Interviewer: The starting design is a 64-residue minibinder: MSERIRFVAVGSDDDDEPVLVEIRTPSGIPVILQVSESTAERVLARIRRLAEALGIPFEVVRRR

Its target is a Planctomycetota endonuclease/exonuclease/phosphatase family protein: MKEQQATNCFILLGDFNMNPYDRGMNLAAGLNAMMTRACASAGVRRHLDRDYDFYYNPMWSLFGDNTDGPAGTVYDVSNQGPYGWSMYDQVLINHSLVNRFRDVKILTQAGVNSLMDAKGRPDKRNASDHFPILVTMCEKDDE

The two are predicted to dock like this:
Amino acid sequence: MKEQQATNCFILLGDFNMNPYDRGMNLAAGLNAMMTRACASAGVRRHLDRDYDFYYNPMWSLFGDNTDGPAGTVYDVSNQGPYGWSMYDQVLINHSLVNRFRDVKILTQAGVNSLMDAKGRPDKRNASDHFPILVTMCEKDDE
Amino acid sequence: MSERIRFVAVGSDDDDEPVLVEIRTPSGIPVILQVSESTAERVLARIRRLAEALGIPFEVVRRR
């Protein structure tokens, strides 16, 4: 879809095949996604005579093993990319919607079915090689 | 009190050109999914199954 920049009041969700720290996610000409609400709430930054909307990327708070849950959404020890956990599945929240954001989780079960293998990694054999993410928003701005 | 709206997504290991798919929401918040062109049908079906398991509405509104 060719982007029309009349209004960017949306969230972007899915597999970005990049980590939150990768340049394609956080450069102005990339997705301009920031790890804090405060930074994203600045709205827009100008770069090379163009304006770029900030997005809030809450996945940073879930990355790594110093919090409960999996350290990322995909685990890969091949020689073709980052070793171990990566956070390729992400949500980016346009600055205009940041106040409606409530939560994001990496899911390790769907209903009663586990999505994990015995080592706590995505169960490629019986589920998916990525963990899904669940995003919660408010219908209206918080007051 | 504002109602809470939930969305779910899962990816796949693919290198194809990304495509953007709009998801209808009860709130009117535009949700755009980024999926790989070559696996889009399979990935969307997987997301639909996850949404059903979690009791989350899921309806694709395709835009170009």

How does the binder sit?

Designer: Its first strand and the following loop pair with the target's backbone from Ile133 to Glu139, while binder residues 30 to 34 pair with target Ile11 and Leu13. All structures and binding effects here are computed, not measured.

Interviewer: What does S2V do to predicted affinity?

Designer: Binder Ser2 only grazes target Cys138 through Asp141. Predicted affinity falls sharply. The variant has no reliable pose, which such faint contacts don't explain.

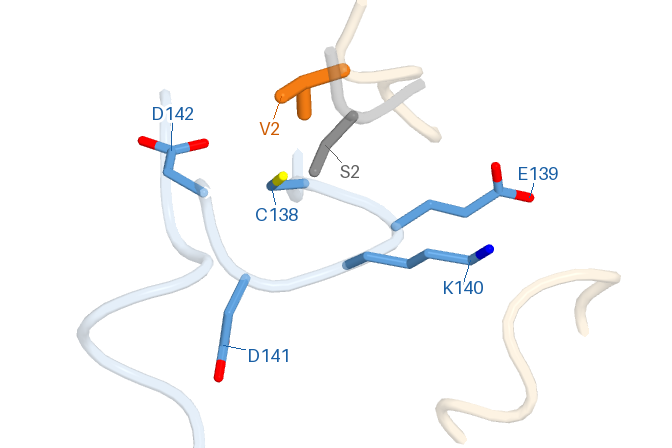
S2V near target Cys138 through Asp142, with the old side chain gray, the new one orange and target residues blue. Dashes in these pictures mark polar contacts in a single prediction; some don't hold up in repeat predictions, and the text doesn't count them.

Interviewer: Does V8I change the modelled hold?

Designer: Binder Val8 brushes target Leu13, Leu107 and Pro132 through Leu134. The modelled hold stays about the same. Isoleucine settles against target Leu107 and Pro132 without evident benefit, so valine stays.

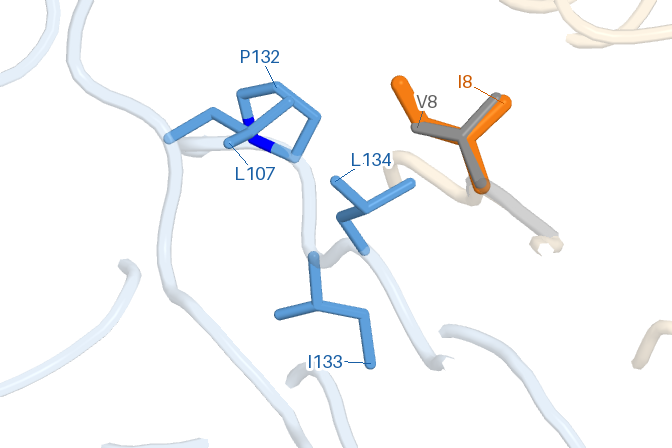
V8I beside target Leu107, Pro132, Ile133 and Leu134.

Interviewer: Is P30F predicted to be stronger or weaker?

Designer: Binder Pro30 rests on target Cys9 and Phe10 and pairs with Ile11. The prediction is much weaker, with no dependable pose. Phenylalanine may be too bulky, or proline's rigidity may prepare the backbone for pairing.

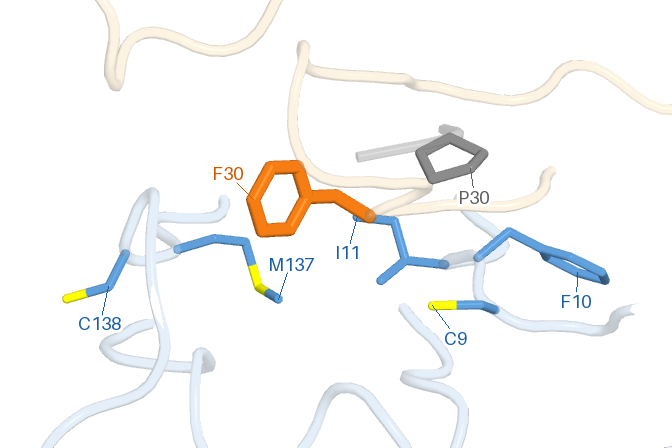
P30F laid onto the earlier pose, near target Cys9, Phe10 and Ile11.

Interviewer: How does G11D affect the computed favorability of binding?

Designer: Binder Gly11 hydrogen-bonds through its backbone to target Asp89. Computed favorability drops steeply, and placement becomes uncertain. Nearby target aspartates probably repel the added carboxylate.

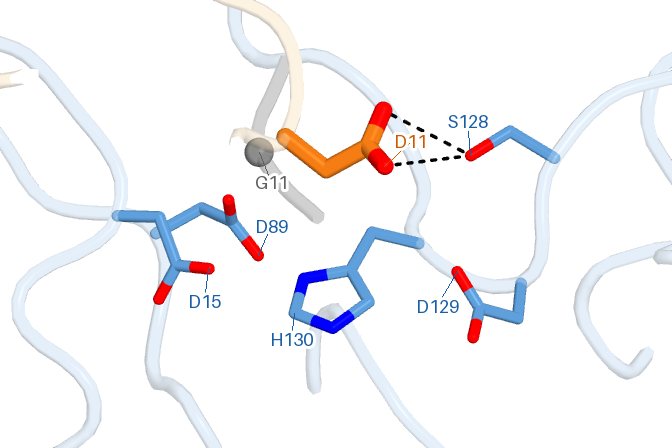
G11D among target Asp15, Asp89 and Asp129.

Interviewer: What is the expected effect of R64Y on affinity?

Designer: Binder Arg64 scarcely reaches target Met1. Expected affinity increases, making this the best design so far. Tyrosine finds no lasting target contact, so the gain may be indirect. Elsewhere, binder Phe7 gains packing with target Val135, and binder Ile29 with target Ile11.

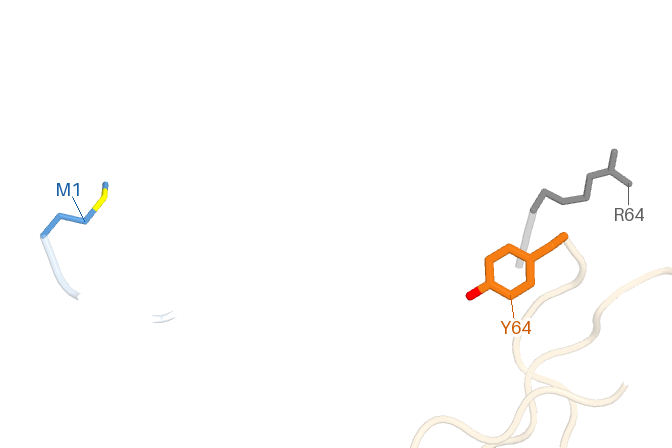
R64Y with target Met1.

Interviewer: With Tyr64 carried forward, does V31I alter the predicted grip?

Designer: Binder Val31 sits against target Ile11. The predicted grip loosens, although isoleucine also reaches target Leu13. Its extra methyl group might crowd the paired strands.

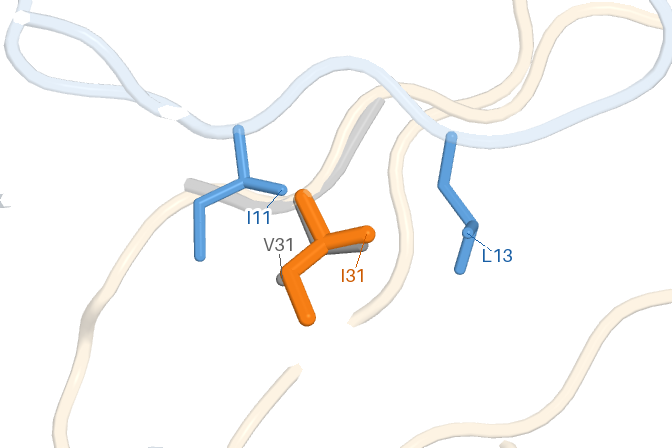
V31I beside target Ile11 and Leu13.

Interviewer: Does E3D model as a stronger or weaker binder?

Designer: Binder Glu3 pairs with target Glu139 and packs against it. Modelled binding is about equivalent, so Glu3 stays. Aspartate loses the packing but keeps the backbone bond, which probably matters more.

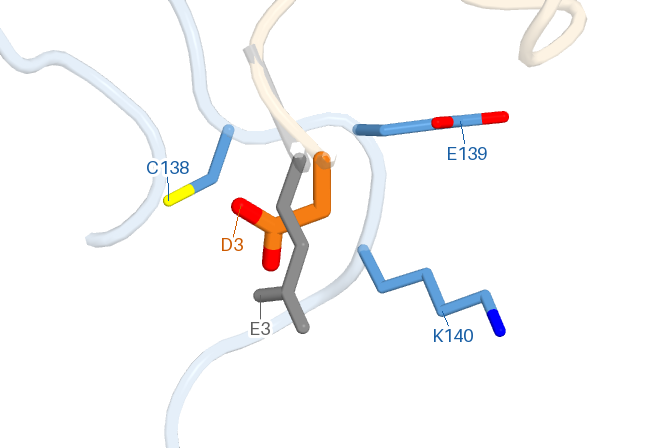
E3D near target Cys138, Glu139 and Lys140.

Interviewer: How does computed favorability respond to E3D/D13V?

Designer: Binder Glu3 meets target Glu139 as before, and binder Asp13 hydrogen-bonds to target His130, close to Asp129. Computed favorability goes far down. Asp3 keeps its backbone bond, but Val13 has no stable partner. Since E3D alone is neutral, the lost polar contact at position 13 is the likely cause.

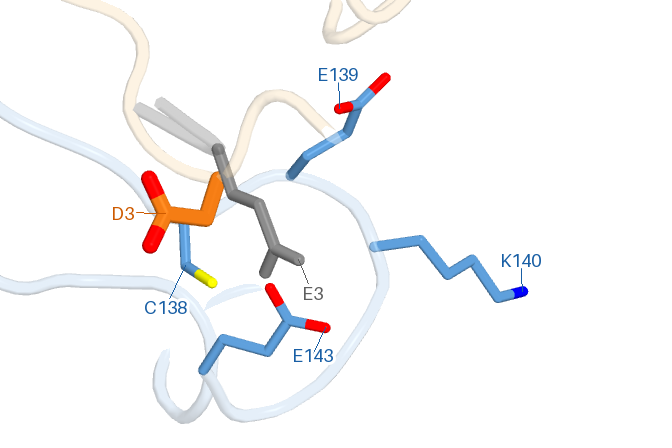
The E3D substitution near target Cys138, Glu139, Lys140 and Glu143.

Interviewer: What happens to predicted affinity with A9D?

Designer: Binder Ala9 touches target Leu13 and pairs with Ile133. Predicted affinity decreases greatly, and no convincing pose emerges. This snug, partly hydrophobic spot probably cannot take a larger, charged group.

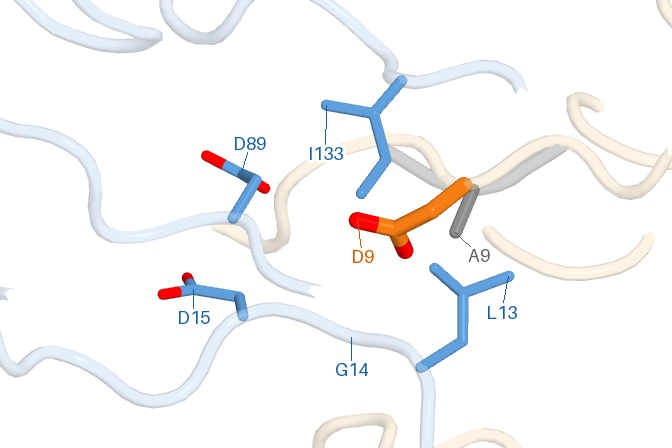
A9D among target Leu13, Asp15, Asp89 and Ile133.

Interviewer: Would A9R/S12Y be expected to hold differently?

Designer: Besides replacing that alanine, it changes binder Ser12, whose backbone bonds to target Asp15. The expected hold is far poorer, with no trustworthy pose. Bulk and charge at position 9 are again plausible causes, though tyrosine may contribute.

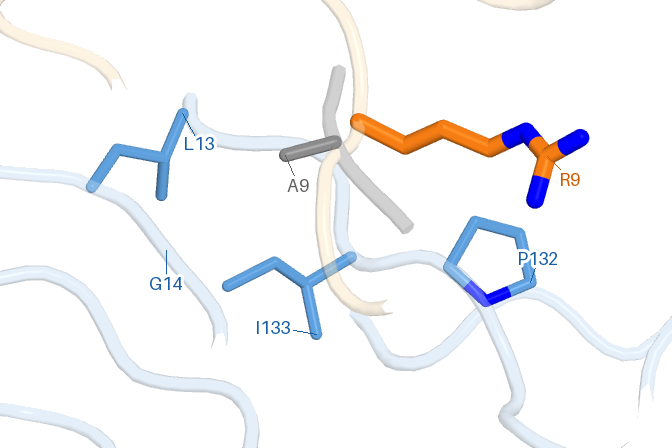
A9R near target Leu13, Gly14, Pro132 and Ile133.

Interviewer: Is E3K/I5L/R6L a stronger or weaker binder in the predictions?

Designer: Binder Glu3 and Ile5 pair with target Glu139 and Met137 respectively, and binder Arg6 lies across target Leu134 and Thr136. Predicted binding is much weaker, and the pose is unresolved. Strand pairing may be disturbed, but no single substitution can be blamed.

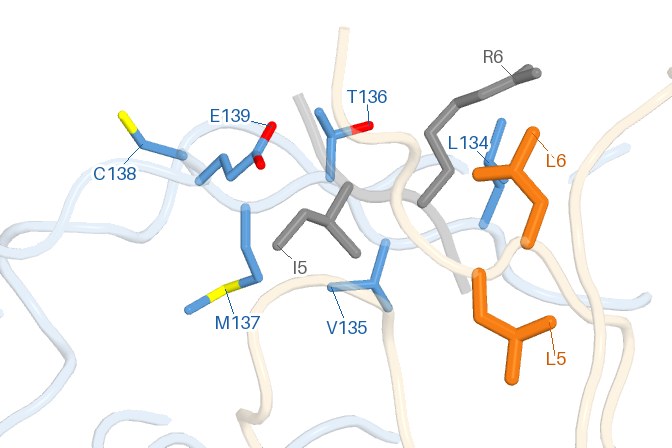
I5L and R6L laid onto the earlier pose, along target Leu134 through Glu139.

Interviewer: How does L54V affect modelled favorability?

Designer: Leu54, in the binder's helix, lightly touches target Leu107 and Gly111. Modelled favorability falls a long way. Binder Val54 and Ala53 both gain contact with target Ala110, so the contacts don't explain it. Valine's poor suitability for helices might.

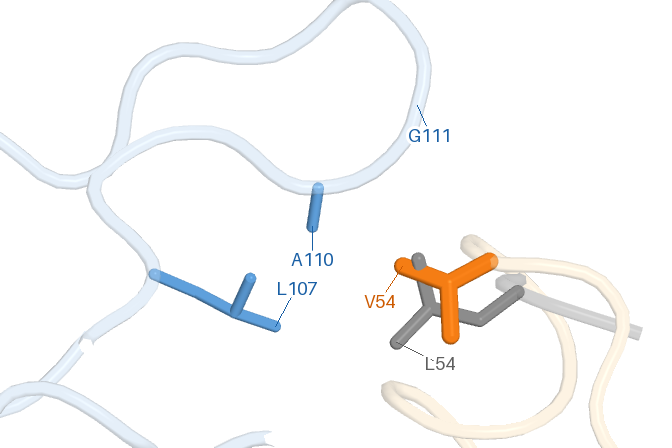
L54V beside target Leu107, Ala110 and Gly111.

Interviewer: What does D13S/D14P/R46D do to computed affinity?

Designer: Binder Asp13 bonds to target His130, binder Asp14 skims target Asn17, and binder Arg46 bonds to target Ser128. Computed affinity shows no clear change, and the variant is set aside. Pro14 and Asp46 lack steady partners, but Ser13 hydrogen-bonds to target Asp129. Replacing a repulsion with a bond may offset the losses.

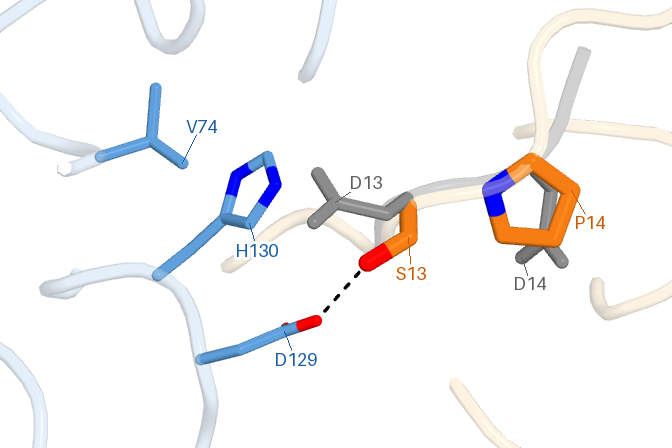
D13S and D14P with target Val74, Asp129 and His130.

Interviewer: Does F7I/Q34L change the predicted hold?

Designer: Binder Phe7 covers target Ile11, Val135 and Met137. Binder Gln34 bonds to the target backbone at Leu13 and Asp15 and touches Phe16. The predicted hold improves, giving the best design so far. Ile7 now meets target Leu13, Leu34 contacts target Leu12 and Phe16, and both keep their backbone pairing. A better hydrophobic fit is plausible, though neither substitution is isolated.

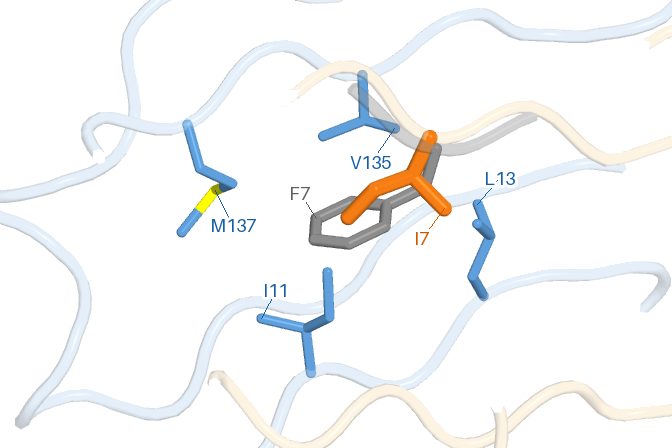
F7I among target Ile11, Leu13, Val135 and Met137.

Interviewer: Building on that, does S2R/I5M/V10M model as stronger or weaker?

Designer: Binder Ser2 now touches target Cys138, binder Ile5 meets target Met137 and Glu139, and binder Val10 rests on target His130 and Pro132. It models as weaker. Met5 adds packing with target Met137, but Arg2 approaches target Arg102, and binder Met10 and Asp13 both lose target His130. Repulsion and the loosened loop could each contribute.

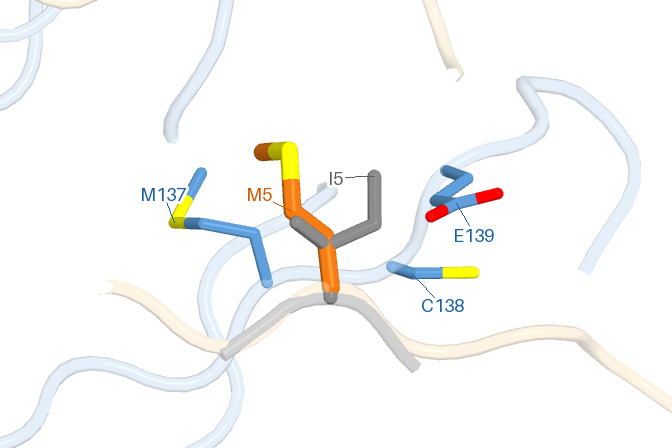
I5M beside target Met137, Cys138 and Glu139.

Interviewer: How is computed favorability affected by S2V/R6P/I7F?

Designer: Binder Ser2, Arg6 and Ile7 lean on target Cys138, Leu134 and Leu13 respectively. Computed favorability goes up, and this becomes the best design so far. The first strand slides by two residues, so binder Met1, Glu3, Ile5 and Phe7 pair with target Glu139, Met137, Val135 and Ile133, in that order.

Val2 meets target Thr136, Pro6 makes only glancing contact, and Phe7 lies over target Leu13, Gly14 and Asp15. The new alignment may explain why S2V is tolerated here but not alone.

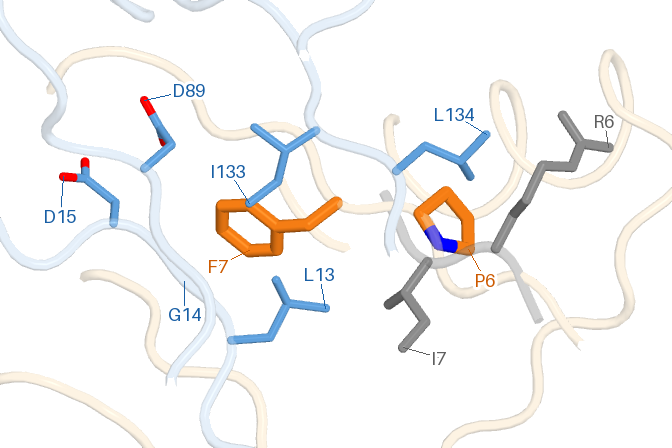
I7F and R6P near target Leu13, Gly14, Asp15 and Ile133, with the old binder laid onto the new pose.

Interviewer: From there, what does I5Y do to predicted affinity?

Designer: Binder Ile5 touches target Leu13 and pairs with Val135. Predicted affinity is essentially unchanged, so isoleucine stays. Tyrosine keeps the pairing and lies against target Val135 and Met137 instead, apparently an even trade.

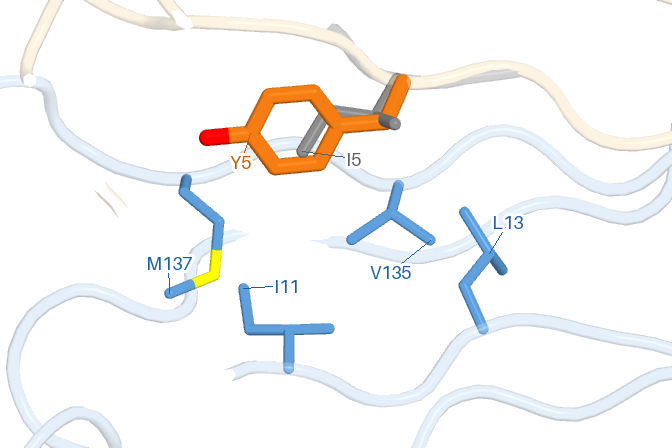
I5Y among target Ile11, Leu13, Val135 and Met137.

Interviewer: Which design is best overall?

Designer: The one carrying S2V/R6P/Q34L/R64Y, with position 7 back to phenylalanine. It is predicted to bind far better than the start, through a confidently modelled interface: MVERIPFVAVGSDDDDEPVLVEIRTPSGIPVILLVSESTAERVLARIRRLAEALGIPFEVVRRY

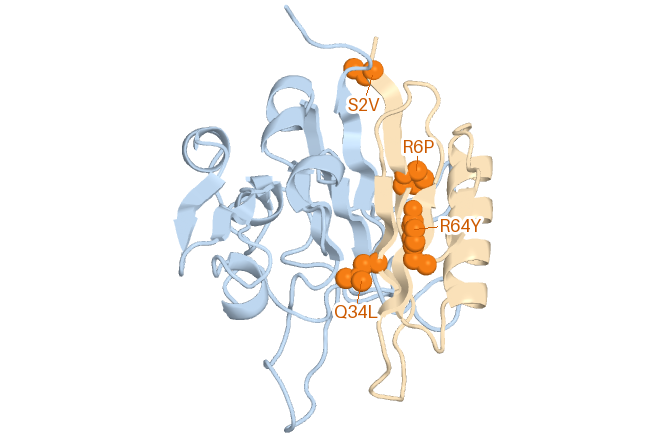
The final complex, with the target pale blue, the binder pale orange and side chains that differ from the start as orange spheres.

Interviewer: What does this target want from a binder?

Designer: The predictions favor backbone pairing along two target stretches, Ile133 to Glu139 and Ile11 to Asp15, supported by hydrophobic side chains. The binder supplies Val2, Ile5 and Phe7 on one strand, and Ile29, Pro30, Val31, Ile32, Leu33 and Leu34 along the other. Proline is preferred to phenylalanine at 30, valine to isoleucine at 31, and leucine to valine at helix position 54.

Before the strand slides, the predictions also favor small, uncharged residues at binder positions 9 and 11 and a hydrogen-bonding side chain at 13, though these preferences are untested in the final pose. They argue against adding like charges near the target's own, and against assuming that extra packing alone improves a design.